Designing an antibody against ribosomal protein uS17

A lysine, with a phenylalanine on one side and two isoleucines on the other, puts a positive charge amid the greasy side chains of one strand. It belongs to our target, small ribosomal subunit protein uS17 from Leptonema illini.

Target: MKERNKNLRIVQGRVVSDAMDKTRVILLETFYTHPKFRKIVKVSRRLKIHDERNESKKDDIVQAVETRPLSRQKRHRLFKIIQRGQI

Starting antibody Fv: VH: DVQLQESGPSLVKPSQTLSLTCSVTGDSITSGYWSWIRKFPGNRLEYMGYVSYSGDTGYNPSLKSRISITRDTSKNQYYLDLNSVTTEDTATYYCANHLGKYWGQGTLVTVSA VL: DIVLTQSPATLSVTPGNSVSLSCRASQSVGQFLHWYQQKSHESPRLLIKYALLRASGIPSRFRGRGRGTRFRLSINSVETEDFGMYFCQQSGYDLETFGGGTKLEIK

Folding the sequences together gives this model.
Amino acid sequence: MKERNKNLRIVQGRVVSDAMDKTRVILLETFYTHPKFRKIVKVSRRLKIHDERNESKKDDIVQAVETRPLSRQKRHRLFKIIQRGQI
Amino acid sequence: DVQLQESGPSLVKPSQTLSLTCSVTGDSITSGYWSWIRKFPGNRLEYMGYVSYSGDTGYNPSLKSRISITRDTSKNQYYLDLNSVTTEDTATYYCANHLGKYWGQGTLVTVSA
Amino acid sequence: DIVLTQSPATLSVTPGNSVSLSCRASQSVGQFLHWYQQKSHESPRLLIKYALLRASGIPSRFRGRGRGTRFRLSINSVETEDFGMYFCQQSGYDLETFGGGTKLEIK
Repeated sequence: MKERNKNLRIVQGRVVSDAMDKTRVILLETFYTHPKFRKIVKVSRRLKIHDERNESKKDDIVQAVETRPLSRQKRHRLFKIIQRGQI
Repeated sequence: DVQLQESGPSLVKPSQTLSLTCSVTGDSITSGYWSWIRKFPGNRLEYMGYVSYSGDTGYNPSLKSRISITRDTSKNQYYLDLNSVTTEDTATYYCANHLGKYWGQGTLVTVSA
Repeated sequence: DIVLTQSPATLSVTPGNSVSLSCRASQSVGQFLHWYQQKSHESPRLLIKYALLRASGIPSRFRGRGRGTRFRLSINSVETEDFGMYFCQQSGYDLETFGGGTKLEIK
């Protein structure tokens, strides 16, 4: 409930698929400095999120928050669209 | 090129409402999150709140009883109202987009009798 | 609230020397830690986003590192234009917060 959760922990990624009803696949990117080569390395993983109103579209940058499992693969819901994709 | 510009009074009396406007050019306020941030004397920054592309708002809990952020999409402007101000609300007020790539130049608002 | 503690509060340096500024978060913010510079009479300027990535137009002498609760901003070979305030900001939670700042001043 909203009144109990004032500081929600955010995950953030780019929408890479909006093909499914009320479901988006987002790409989570993390970065680290490779200890041997001392360059920034990008690590990506995919996450399914629930988008009840089908608000987000491919290439949007979105934030999601953890929620009760809605399926085996959906444990997050859309929180904010922080940047619309171009086009 | 995205530009933000604050406007409003520079002097407000205690107990009144502080009202500011942010005019945005170069992007639509329906395409992201738009924030108010203030800087107190002594260089402390405080995130005040935002209005989203859909009109949803989020406020700093310390301000929630006094703050209102609204928008007018036809003018591409968004607004800050801060009620019942005291001298502790004296600060430079900034509008900014999410992640702070674009900031207005800031407007000093002094709260004084 | 997520408290960001910046240290030191003031750092005096001779141009040409290198410095490192610290930001510590009271809880993990993952990679959602950003660095700003603010010179006198200017708006804040985004330097580093997501702990590691320089913003567009930022010189390579600025470098960010860290993840979770401990973050650093390094400035190699400080130039006279670099003096001013430096702030960290977190966006890993709904309520964004700023650190108290580090003043970089000429020695």

Every structure and outcome here is computed, and none is measured. HC and LC mark the binder's heavy and light chains, each numbered sequentially; unmarked residues are the target's. Each variant is made from, and compared with, the best design so far: the template.

1. True or false: LC Q31->L + LC D94->F would cost the binder some predicted binding. True, binding is lost, and the model cannot place the variant reliably. In the template, LC Q31 hydrogen-bonds to the backbone of E29 and F31, and LC D94 forms a salt bridge with K80. Hydrophobic side chains can do neither.

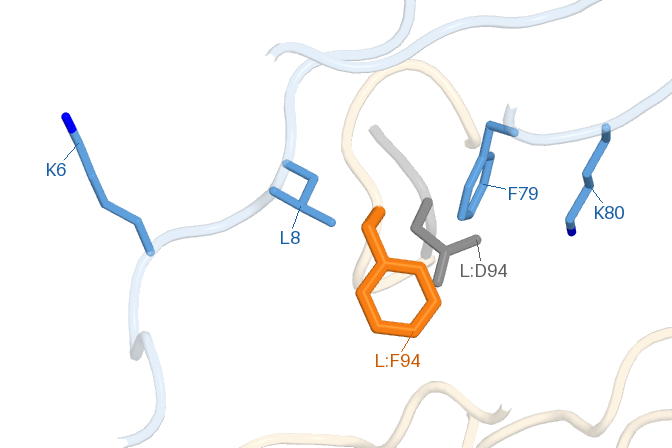
LC D94->F near L8, F79 and K80, with the old side chain gray, the new one orange and target residues blue. These views use one predicted model apiece and draw its polar contacts as dashes; the discussion ignores those that don't recur across predictions.

2. Is HC Y50->K + LC Y93->V harmful or helpful? Harmful, apparently, with no dependable complex predicted. HC Y50 hydrogen-bonds to K80, where a lysine might instead repel, and valine probably cannot cover N7, L8 and R9 as LC Y93 does.

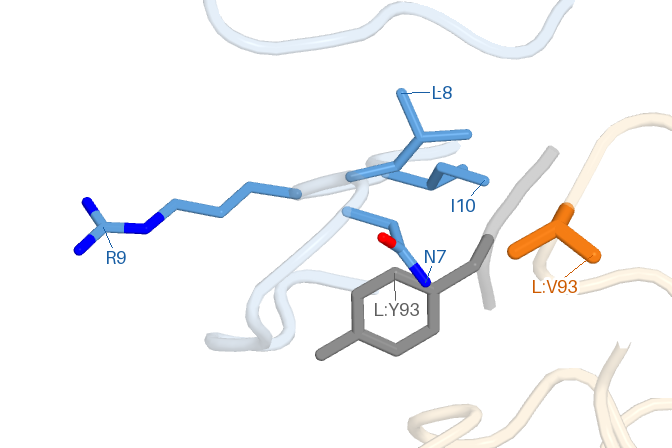
LC Y93->V beside N7, L8, R9 and I10.

3. Does HC S31->N + HC Y33->E + HC Y53->R push affinity up or down? Up, sharply, in the prediction, and this becomes the template. The tyrosines offer only close contact, whereas HC E33 forms a salt bridge with K80 and HC R53 one with D60. Backbone hydrogen bonds also appear, joining HC N31 to R84, HC E33 to I82 and HC R53 to I81. Matched charges and backbone pairing plausibly share the credit.

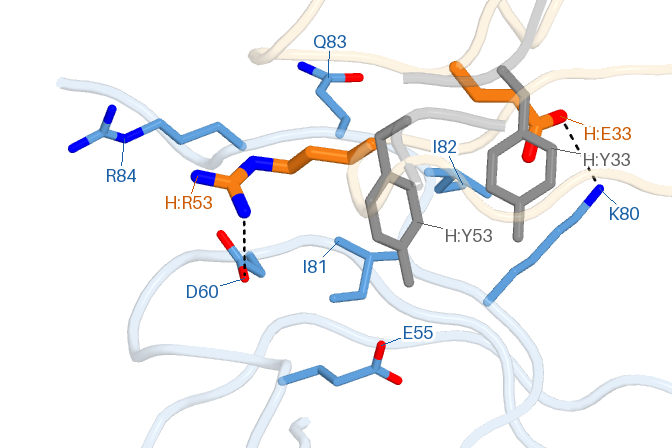
HC Y53->R and HC Y33->E with D60 and the stretch from K80 to R84.

4. True or false: HC E33->F + HC S54->A + HC T57->A + HC H98->F would weaken predicted binding. True, and greatly. The phenylalanines still touch I82, but the salt bridge from HC 33 disappears, along with all three new backbone bonds. Hydrophobic contact seems a poor substitute.

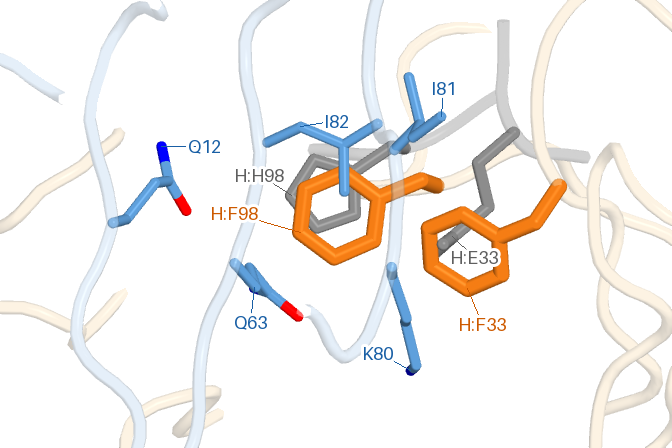
HC E33->F and HC H98->F near K80, I81 and I82.

5. Does HC N31->Q + HC D56->Y + LC G92->T harm or help? It is predicted to harm badly, leaving the binding position uncertain. HC N31 and LC G92 bond backbone to backbone with R84 and I10, and larger side chains may disturb that close approach. Removing the charge of HC D56, near the like-charged E55, brings no rescue.

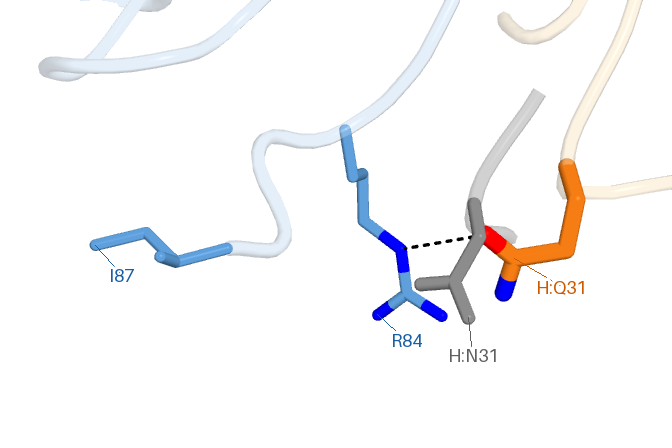
HC N31->Q beside R84 and I87.

6. What is your view: does LC L52->F + LC G92->L raise affinity or lower it? It lowers predicted affinity steeply, and no firm docking emerges. LC L52 already rests against F31 and Y32, so a ring may crowd them, while LC 92 again gains a side chain beside I10.

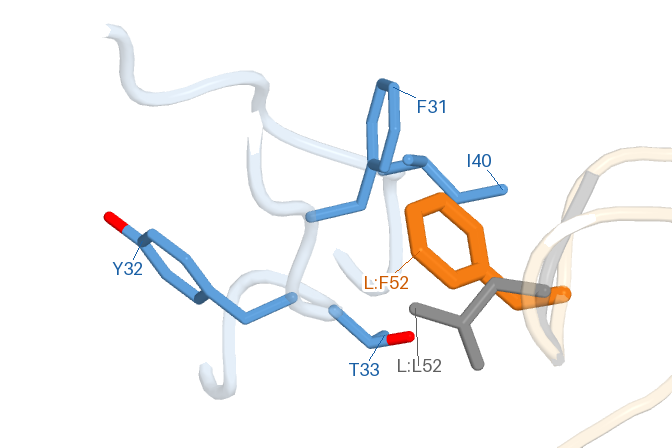
LC L52->F near F31 and Y32, with the variant laid onto the template's pose.

7. True or false: LC S91->G + LC G92->E + LC Y93->F would give up some binding. True, the predicted loss is large and the pose unreliable. These changes span the loop lying along N7 to I10. Three different replacements of LC G92 have now fared badly, suggesting little room there, although none comes alone.

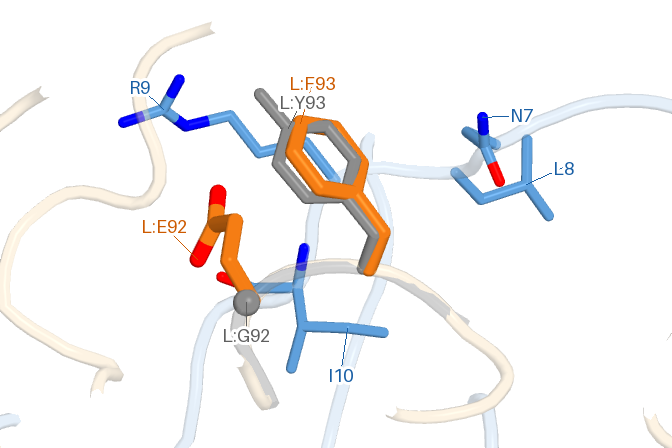
LC Y93->F and LC G92->E along N7 to I10, overlaid on the template's pose.

8. Is HC Y50->Q + HC G58->D + HC H98->V + LC Y50->Q harmful or helpful? Very harmful, by prediction. HC Q50 gains a hydrogen bond to K80, but HC V98 only grazes I82 and LC 50 loses its bond to Q12. HC E33, though unchanged, loses its salt bridge and its backbone bond to I82, so neighbors appear to matter in holding it in place.

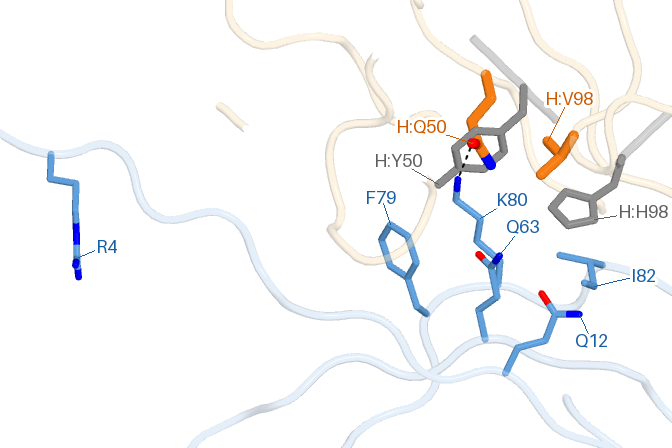
HC Y50->Q and HC H98->V near F79, K80 and I82.

9. Which way does HC Y50->W + HC T57->S + LC Y50->F move affinity? Neither way, the model suggests, so the template stays. The tryptophan reaches F79 as well as K80, while LC F50, lacking a hydroxyl, loses the hydrogen bond to Q12. Either that bond matters little or the added contact offsets it.

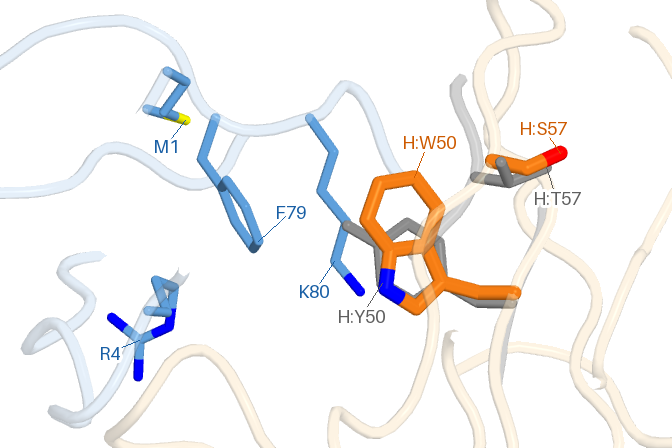
HC Y50->W and HC T57->S with M1, R4, F79 and K80.

10. True or false: HC R53->D + HC G58->A + LC Y50->R would cost predicted binding. True, a great deal, and the model finds no trustworthy arrangement. Aspartate puts a negative charge where HC R53 pairs with D60, which may repel, and the tyrosine that bonds to Q12 goes too.

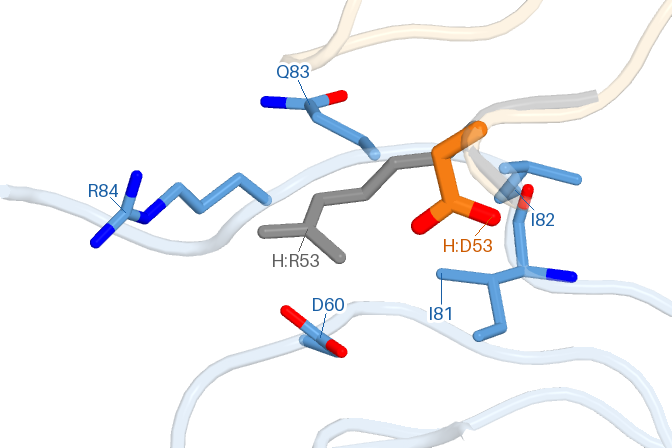
HC R53->D near D60 and I81 to R84, superposed on the template's pose.

11. Harmful or helpful: HC E33->L + HC R53->Y + LC F32->L + LC L95->P? Strongly harmful, the prediction says. HC 33 and HC 53 lose their salt bridges and backbone bonds, with a hydrogen bond from HC Y53 to E55 in return. LC 32 shifts from Q12 to I10, and LC D94 lets go of L8, perhaps because the adjacent proline reshapes the loop.

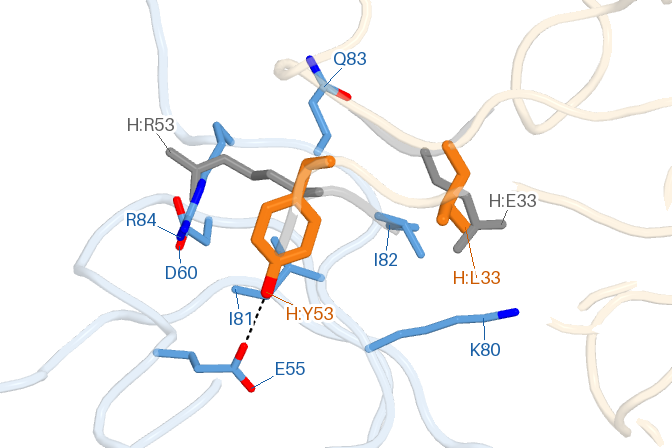
HC R53->Y and HC E33->L with E55, D60 and K80 to R84.

12. Would you expect HC G32->S + HC K101->V to push affinity up or down? Up, as modelled, and this is the new template. HC S32 settles against Q83, which the glycine only brushes. HC 101 makes no lasting target contact either way, so contacts cannot explain any part it plays.

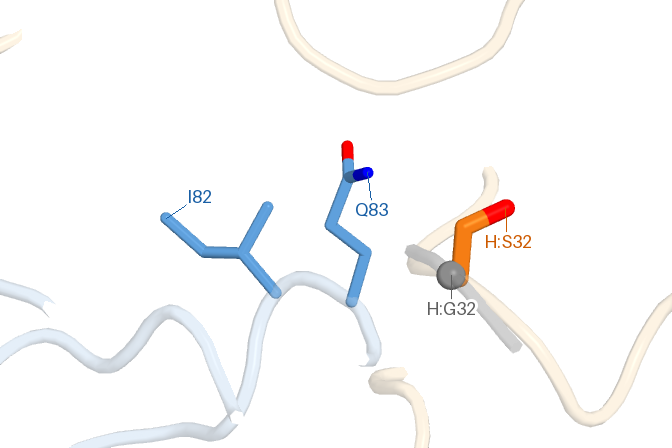
HC G32->S beside I82 and Q83.

13. True or false: HC S32->G + HC E33->Q + HC R53->Y + LC E96->P would reduce predicted binding. True, it falls. HC Q33 keeps the backbone bond to I82 but offers K80 only a neutral hydrogen bond, which may be worth less than a charge pair. The D60 salt bridge, the snug Q83 contact and the bond from LC D94 to L8 also go.

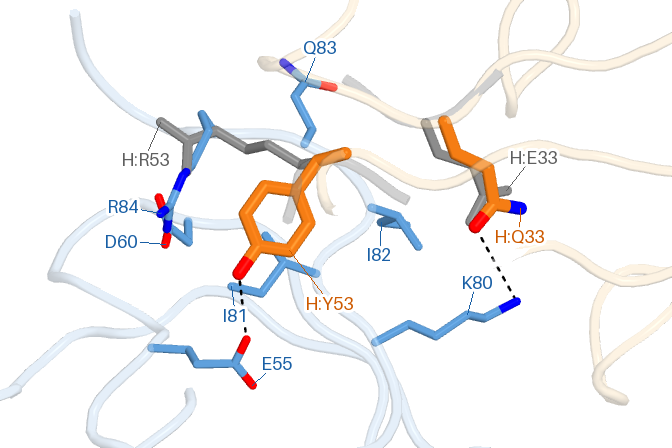
HC R53->Y and HC E33->Q among E55, D60 and K80 to R84.

14. Is HC S52->E + LC Y50->L + LC Y93->N a harm or a help? A large predicted harm, with the complex left in doubt. Two aromatic contacts are removed, at Q12 and along N7 to R9, and glutamate may be too long for the spot where HC S52 skims K80 and I81.

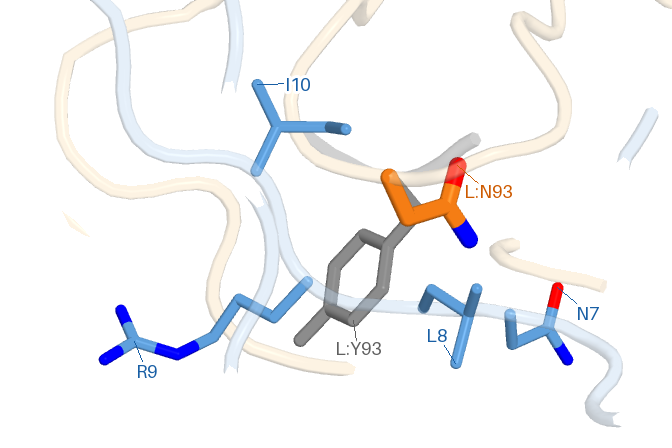
LC Y93->N along N7 to I10, shown on the template's pose.

15. Your opinion, please: does LC L52->Y + LC L53->G + LC S91->A send affinity up or down? Far down, in the calculation, and the placement is unsure. The two leucines share F31, with one also touching Y32 and the other I40. Enlarging the first and stripping the second probably spoils this hydrophobic fit.

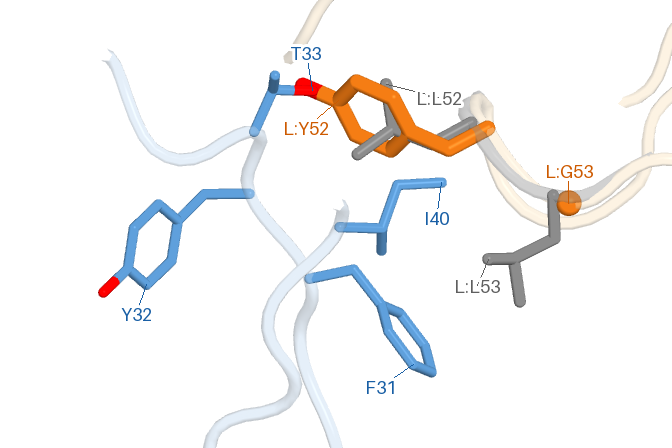
LC L52->Y and LC L53->G near F31, Y32 and I40, laid over the template's pose.

16. True or false: HC S52->A + HC R53->Q + HC G58->N + LC Y93->D would sacrifice predicted binding. True, heavily, and no convincing pose remains. Glutamine cannot form the D60 salt bridge, and LC Y93 again loses its ring, but their effects cannot be separated.

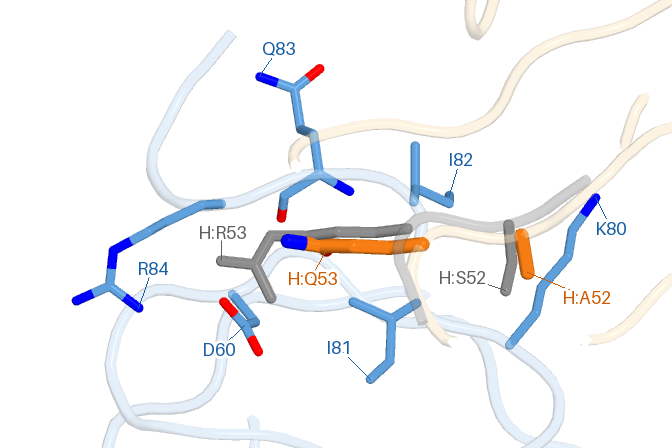
HC R53->Q and HC S52->A near D60, K80 and I81, mapped onto the template's pose.

17. Is HC T30->R + HC S52->D + HC R53->T + LC E96->H harmful or helpful? Helpful, by prediction, and it becomes the template. HC D52 forms a salt bridge with R4 and lies against K80, and HC Y50 hydrogen-bonds to both. HC T53 gives up D60 but bonds to the backbone of I81, touches I81 and I82, and removes a positive charge from beside R84. HC R30 and LC H96 make little or no contact. The D60 bridge thus seems dispensable in this combination.

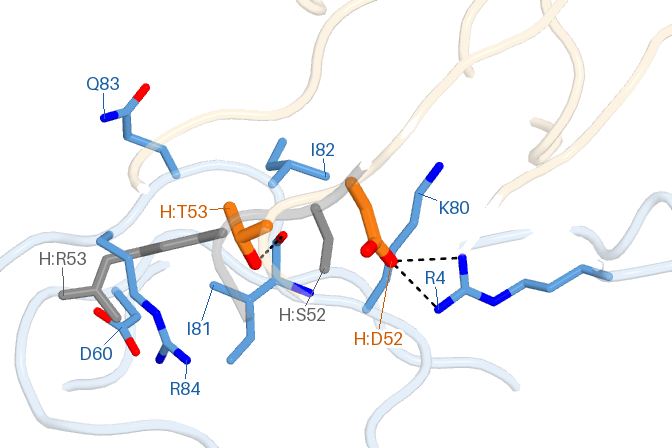
HC R53->T and HC S52->D with R4, D60 and K80 to R84.

Variant 17 is the best overall, predicted to bind far better than the start, with a confidently modelled interface. It carries forward variants 3 and 12, except that threonine replaces arginine at HC 53.

Final design: VH: DVQLQESGPSLVKPSQTLSLTCSVTGDSIRNSEWSWIRKFPGNRLEYMGYVDTSGDTGYNPSLKSRISITRDTSKNQYYLDLNSVTTEDTATYYCANHLGVYWGQGTLVTVSA VL: DIVLTQSPATLSVTPGNSVSLSCRASQSVGQFLHWYQQKSHESPRLLIKYALLRASGIPSRFRGRGRGTRFRLSINSVETEDFGMYFCQQSGYDLHTFGGGTKLEIK

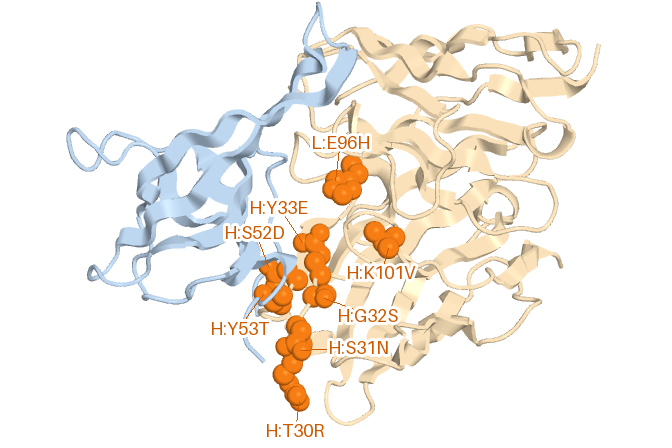
The final complex, target pale blue and binder pale orange, with side chains that differ from the start as orange spheres.

What does this target want? The predictions favor acidic side chains around K80 and R4, supplied by HC E33, HC D52, HC D56 and LC D94, with an aromatic at HC 50. They favor hydrogen bonds to the backbone from I81 to R84, made by HC N31, HC E33 and HC T53, with a small polar HC S32 beside Q83. On the light chain, they favor glycine at LC 92 and tyrosine at LC 93 along N7 to I10, and leucines at LC 52 and LC 53 against F31.

They disfavor hydrophobic replacements for the partners of K80, bulk at LC 92, rings at LC 52 and prolines at LC 95 or LC 96. Since every variant combines changes, each preference remains an inference.